The binder covers a surface made mostly of β-strands, with neighbouring loops and a helical patch, where exposed hydrophobic side chains lie among charged ones. This surface belongs to the ABC protein of a Cutibacterium nitrate ABC superfamily ATP binding cassette transporter, and the sequence here may be a single domain of it.

Target: MLIQRANVTDIWFEDDEALVIVDDAIFRLSPLAVAIWDVLETPLEFDELGRELEALVGPPPDGTLTEALTSFVGTMTLNGILMKT

Starting minibinder, 92 residues: SIKKVEEKGIDIYNVPGYKKLAARVMRLARERVKEIEKESGKKVPEKDVERVFFYSLRRVLESGKELSDEEIREVIEEVARENPELGKLINN

Every verdict on binding comes from a prediction, as does every structure; nothing is measured.

The binder's second strand pairs with the target's backbone at Ile26 and Arg28, while its second helix lies across the target's sheet. Each mutant is made from, and compared with, the best design so far, called the reference.

## Mutant 1: R58W

Binder Arg58, in the second helix, forms a salt bridge with target Glu17 but also rests against the like-charged target Arg28. Is R58W predicted to favour or disfavour binding?

Result: It disfavours binding. The mutant cannot be placed reliably, perhaps because tryptophan is too bulky here.

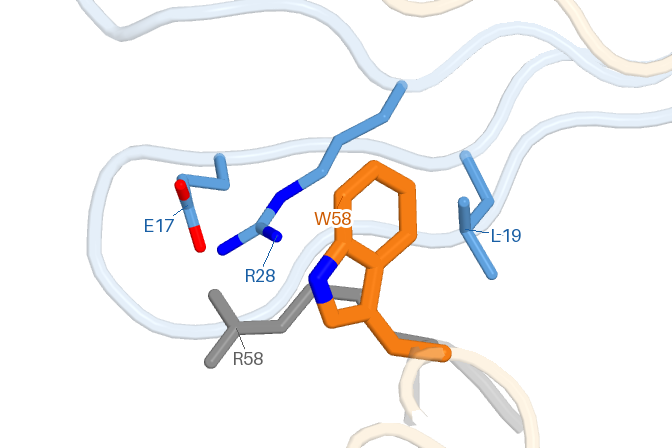
R58W, with the old side chain gray, the new one orange, and target Glu17, Leu19 and Arg28 blue. Each close-up shows one of several predicted models, with close polar atoms joined by dashes; the text follows the consensus of the predictions, so the two can differ.

## Mutant 2: R58L

R58L puts leucine in place of that same arginine, beside target Glu17 and Arg28. Does predicted binding drop?

Result: No, it climbs, and this mutant becomes the reference. Leu58 touches target Arg28, which gains a salt bridge with binder Glu62. Relieving the repulsion with a modest hydrophobic side chain probably outweighs losing the old bridge.

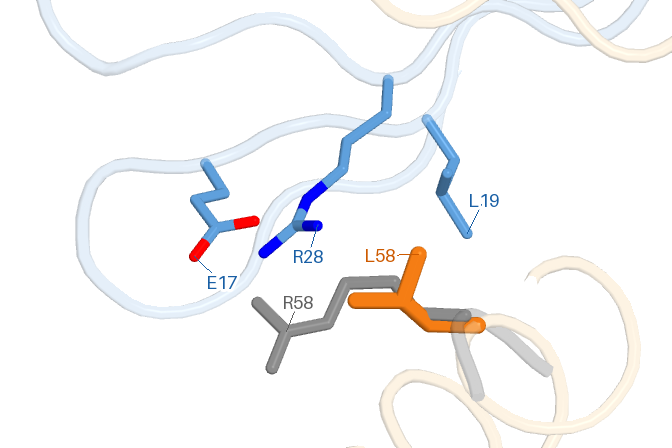
R58L beside target Glu17, Leu19 and Arg28.

## Mutant 3: F54M

Binder Phe54, in the second helix, nestles among target Trp12, Phe13, Glu14, Glu17, Ala18 and Leu19. Does F54M make a stronger or weaker predicted binder?

Result: Far weaker, with no dependable placement. Flexible methionine probably cannot reproduce the ring's broad, flat contact.

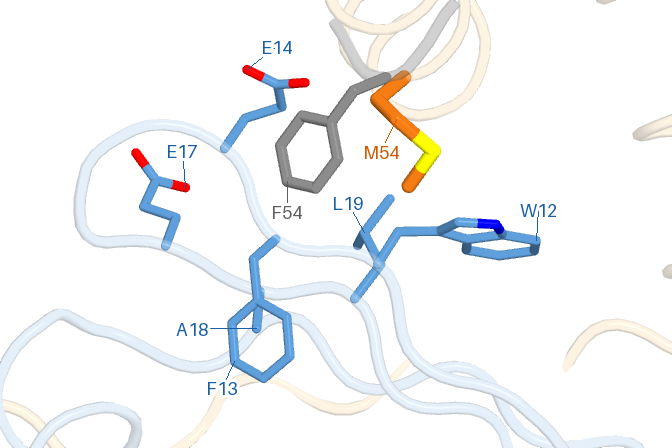
F54M laid onto the earlier design's pose, with target Trp12, Phe13 and Leu19.

## Mutant 4: L58D

Binder Leu58 leans on target Arg28. Is the acidic replacement L58D expected to help or hinder binding?

Result: It hinders binding, although Asp58 keeps the contact and adds a salt bridge to that arginine. Aspartate's poor fit to helices, or its nearness to target Glu17, may cost more than the bridge returns.

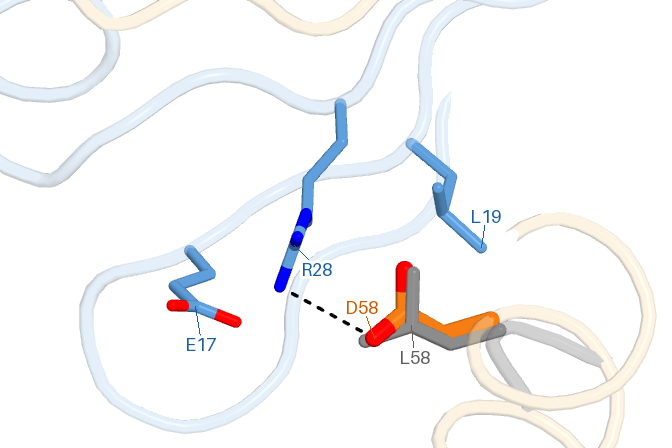
L58D near target Glu17, Leu19 and Arg28.

## Mutant 5: I12K

Binder Ile12, on the pairing strand, touches target Phe27. Does computed binding fall with I12K?

Result: No, it rises, and Lys12 joins Leu58 in the reference. Lysine reaches both target Ala25 and Phe27, so its length may be what helps. Binder Tyr18 gains contacts with target Asp23 and Asp24, while binder Val15 releases target Asp24 and Ile26, and binder Asp11 loses its salt bridge to target Arg28.

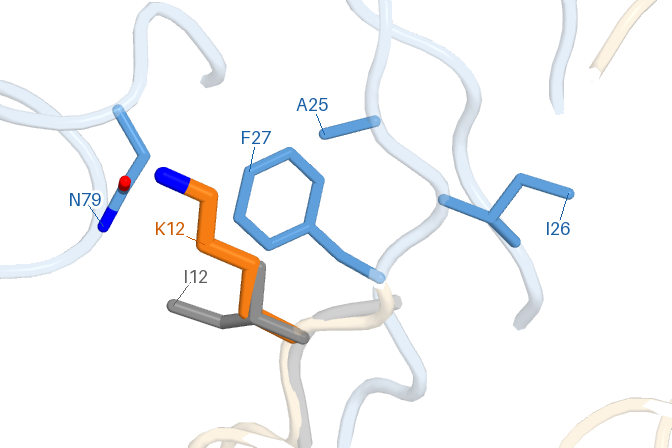
I12K with target Ala25, Ile26, Phe27 and Asn79.

## Mutant 6: F54N

F54N exchanges the binder's ring, seated against target Trp12 and Leu19, for a small amide. Is modelled binding stronger or weaker?

Result: Far weaker, and the complex is uncertain. Asparagine seems too short and polar to cover this patch.

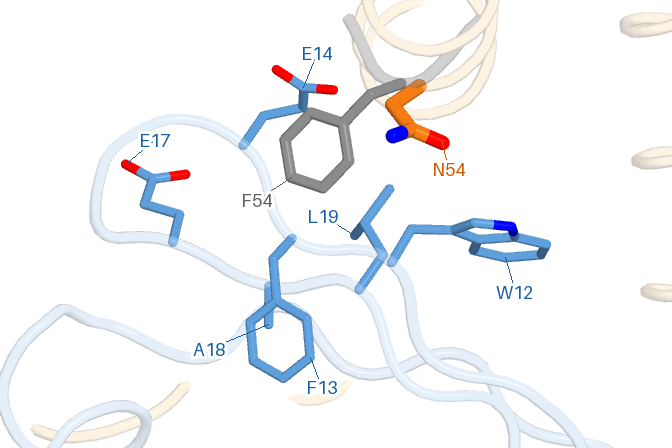
F54N superimposed on the earlier design's pose, near target Trp12, Glu14 and Leu19.

## Mutant 7: K12V

Binder Lys12 spans target Ala25 and Phe27. Does K12V favour or disfavour binding in the prediction?

Result: It disfavours binding. Val12 reaches only target Phe27, and the contacts of binder Asp11, Val15 and Tyr18 revert to their earlier pattern. Valine suits strands but, like isoleucine, may lack the reach.

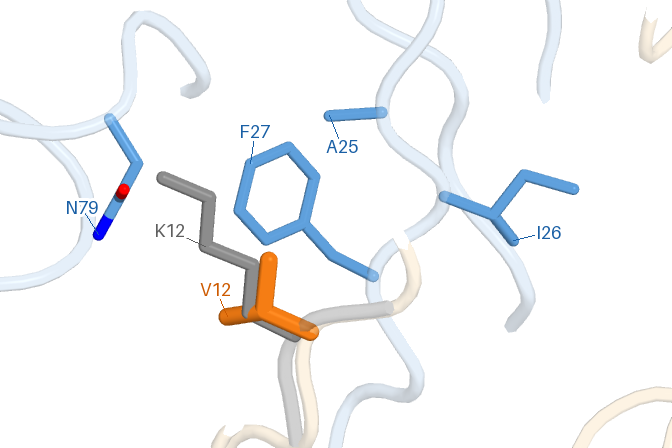
K12V beside target Ala25 and Phe27.

## Mutant 8: K12S

K12S replaces the same lysine, over target Ala25 and Phe27, with a small polar residue. Does predicted binding drop?

Result: Yes, it drops. Ser12 keeps only target Phe27; binder Val15 regains its contacts and binder Tyr18 leaves target Asp23 and Asp24. Polarity alone apparently cannot stand in for lysine's length or charge.

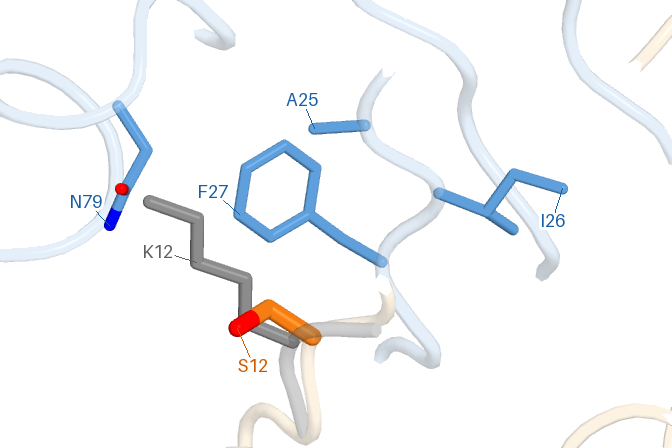
K12S beside target Ala25 and Phe27.

## Mutant 9: L58F

L58F enlarges the binder leucine that meets target Arg28. Is this mutant expected to bind more strongly or more weakly?

Result: Much more weakly. Phe58 touches target Leu19 as well as Arg28, but binder Tyr18 loses target Asp23 and Asp24. As with tryptophan, a large ring may disturb how the binder sits.

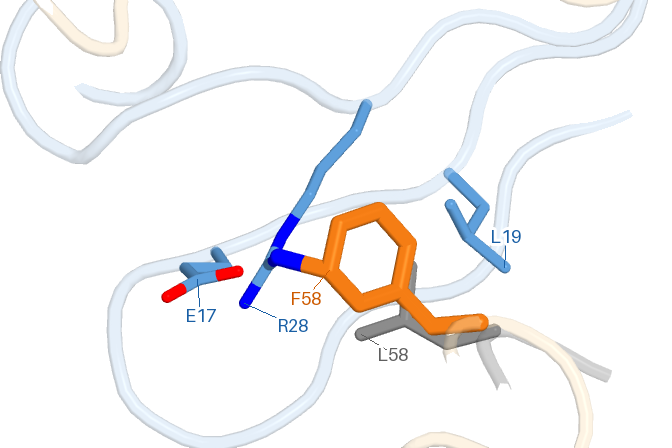
L58F among target Glu17, Leu19 and Arg28.

## Mutant 10: F54G

F54G removes the binder side chain covering the patch around target Trp12 and Leu19. Does that help or hurt computed binding?

Result: It hurts greatly, and no trustworthy arrangement emerges. Glycine presumably leaves the patch bare and may also loosen the helix.

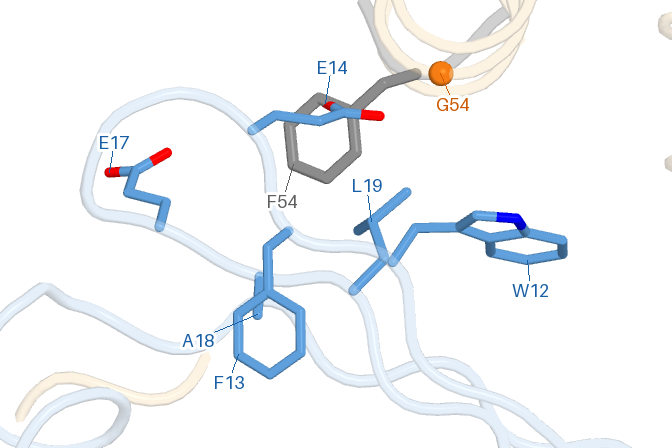
F54G with target Trp12, Phe13 and Leu19.

## Mutant 11: F53A

Binder Phe53, also in the second helix, touches only target Trp12. Does modelled binding decline with F53A?

Result: Yes, it declines. Ala53 still touches that tryptophan, so the contacts alone do not explain the loss.

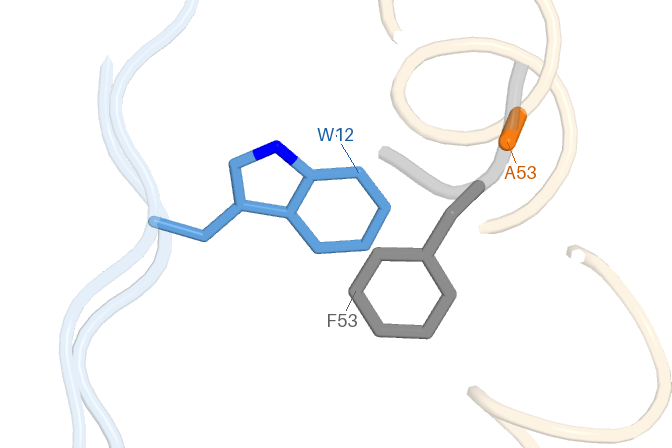
F53A next to target Trp12.

## Mutant 12: I10M

Binder Ile10, on the pairing strand, fits among target Phe27, Leu29, Ala33, Thr75 and Met76. Is I10M a stronger or weaker predicted binder?

Result: Neither, about on par, so the reference stays. Met10 trades target Ala33 for Ile81, and binder Glu7 gains a hydrogen bond to target Asn79. This hydrophobic pocket seems to accept either shape.

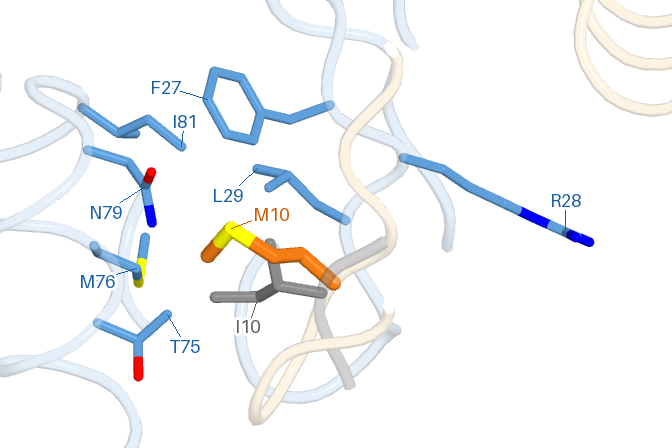
I10M among target Phe27, Leu29, Thr75, Met76 and Ile81.

## Mutant 13: F54T

F54T puts a short, branched residue where the binder's ring meets target Trp12, Leu19 and their neighbours. Does it favour or disfavour predicted binding?

Result: It strongly disfavours binding, leaving the binder's position unresolved. With methionine, asparagine and glycine faring alike, the aromatic ring appears to be what matters.

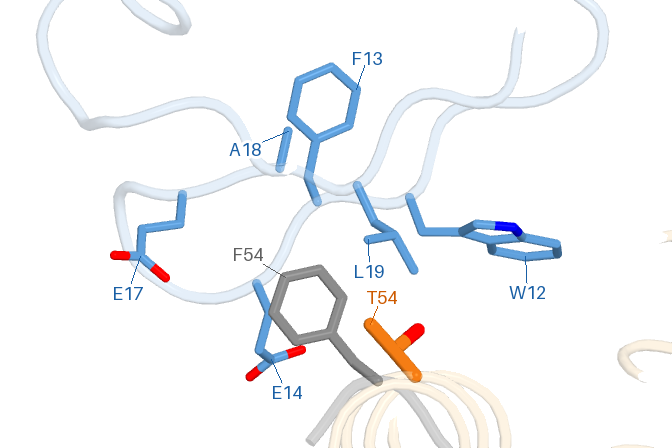
F54T facing target Trp12, Glu14 and Leu19.

## Mutant 14: Y13R

Binder Tyr13, on the pairing strand, shares a backbone hydrogen bond with target Ile26. Is binding expected to drop with Y13R?

Result: Yes, sharply, and the model finds no convincing fit. A backbone bond does not explain a side-chain preference, though repulsion from nearby target Arg28 is one possibility.

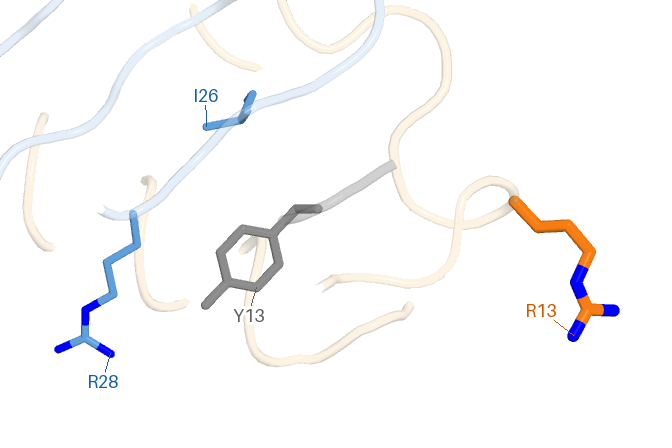
Y13R laid onto the earlier design's pose, with target Ile26 and Arg28.

## Mutant 15: Y55M

Binder Tyr55, in the second helix, lies against target Glu14 and hydrogen-bonds to target Asp15. Is computed binding stronger or weaker with Y55M?

Result: Far weaker. Met55 makes no lasting contact, and binder Glu50 no longer sits near target Glu14. Losing the ring and its hydroxyl probably outweighs any relief of that repulsion.

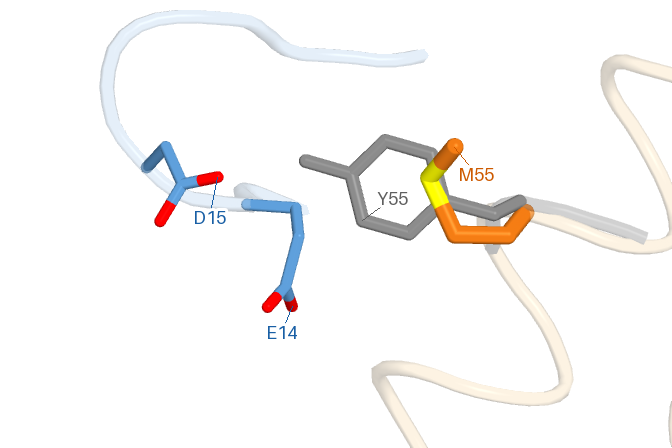
Y55M beside target Glu14 and Asp15.

## Mutant 16: F53Q

F53Q puts glutamine where binder Phe53 meets target Trp12. Does it favour or disfavour modelled binding?

Result: It does neither, and is not kept. Gln53 has no persistent partner. Binder Asp11 and Val15 regain their bonds to target Arg28 and Asp24 respectively, while binder Tyr18 loses target Asp23. These shifts may compensate, and the ring appears replaceable.

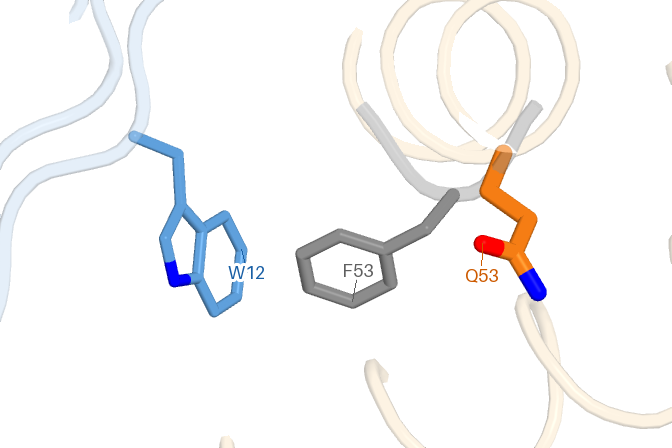
F53Q next to target Trp12.

## Mutant 17: E7D

Binder Glu7, in the first strand, has no consistent contact with the target. Does predicted binding drop with E7D?

Result: No, it holds steady, and the reference is unchanged. Asp7 touches target Thr75 and binder Asp11 bridges to target Arg28, apparently to little net effect.

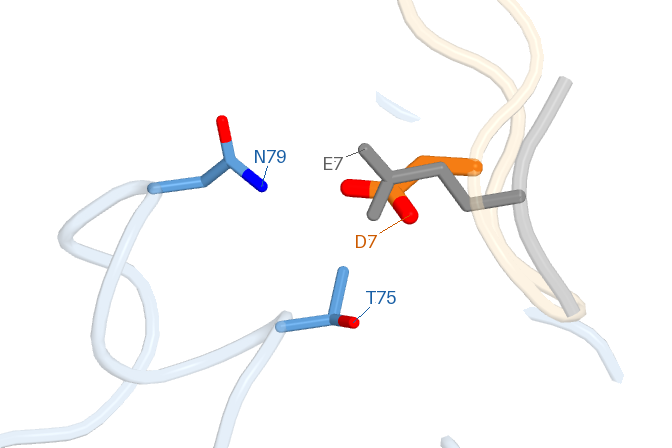
E7D near target Thr75 and Asn79.

## Mutant 18: D11L

In the reference, binder Asp11 holds target Arg28 only backbone to backbone. Is D11L a stronger or weaker binder in the prediction?

Result: Weaker. Leu11 keeps that bond and rests against the arginine, while binder Tyr18 loses its bond to target Asp23 and contact with target Asp24. A negative charge near the arginine may help even without a steady salt bridge.

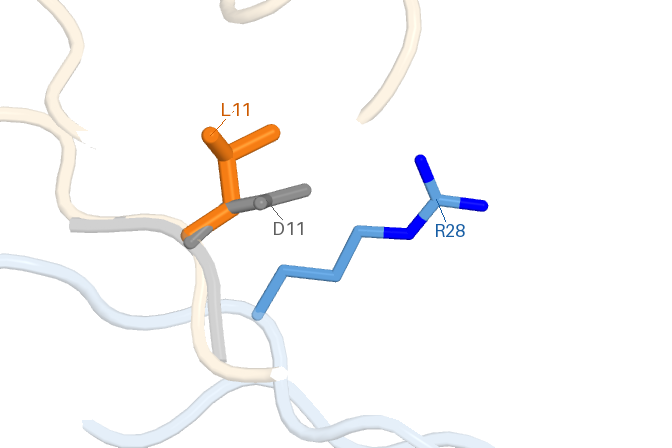
D11L alongside target Arg28.

## Mutant 19: Y18P

Binder Tyr18, in the first helix, touches target Ile21, Asp23, Asp24 and Ile26, and hydrogen-bonds to the backbone of that Asp23. Does Y18P favour or disfavour predicted binding?

Result: It strongly favours binding and gives the new reference. Pro18 keeps target Ile21, Asp24 and Ile26. Binder Val15 recovers its backbone bond with target Asp24 and contact with target Ile26, and binder Ala22 reaches target Trp12. Compact proline, often tolerated near the start of a helix, probably lets this region settle closer.

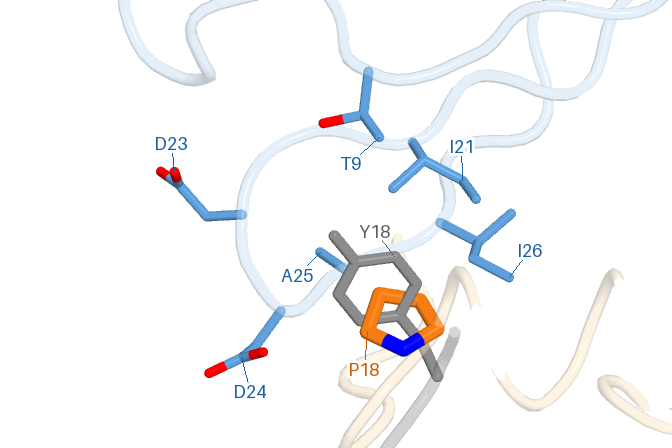
Y18P with target Ile21, Asp23, Asp24 and Ile26.

## What the target wants

The best design carries I12K, Y18P and R58L, and is predicted to bind far better than the start, with a confidently modelled interface.

Its sequence: SIKKVEEKGIDKYNVPGPKKLAARVMRLARERVKEIEKESGKKVPEKDVERVFFYSLLRVLESGKELSDEEIREVIEEVARENPELGKLINN

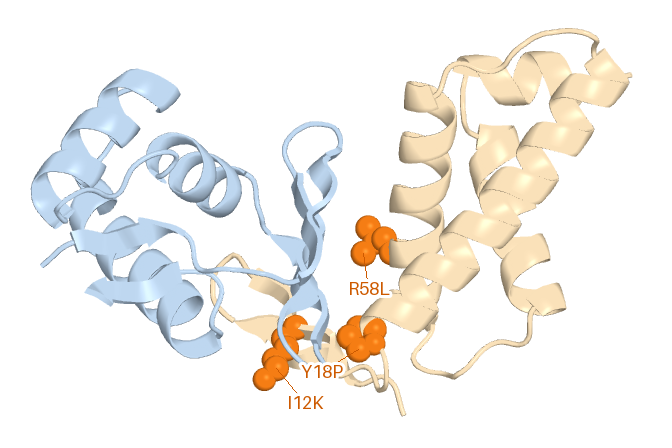
The final complex, with the target pale blue, the binder pale orange, and side chains that differ from the start as orange spheres.

On the binder's second helix, the predictions favour Phe54 over the patch around target Trp12 and Leu19, and Tyr55 against target Glu14 and Asp15. Beside target Arg28, they prefer a medium hydrophobic residue at binder position 58, leaving the salt bridge to binder Glu62.

Along the binder's pairing strand, they favour isoleucine or methionine at position 10, Asp11, the long Lys12 and Tyr13, followed by compact Pro18 in the first helix. Binder position 7 accepts either acid, and position 53 accepts glutamine, though alanine carries a cost.

The predictions argue against giving up the binder's rings at 13, 54 or 55, shortening residue 12, putting leucine at 11, or placing a charge or a large ring at 58.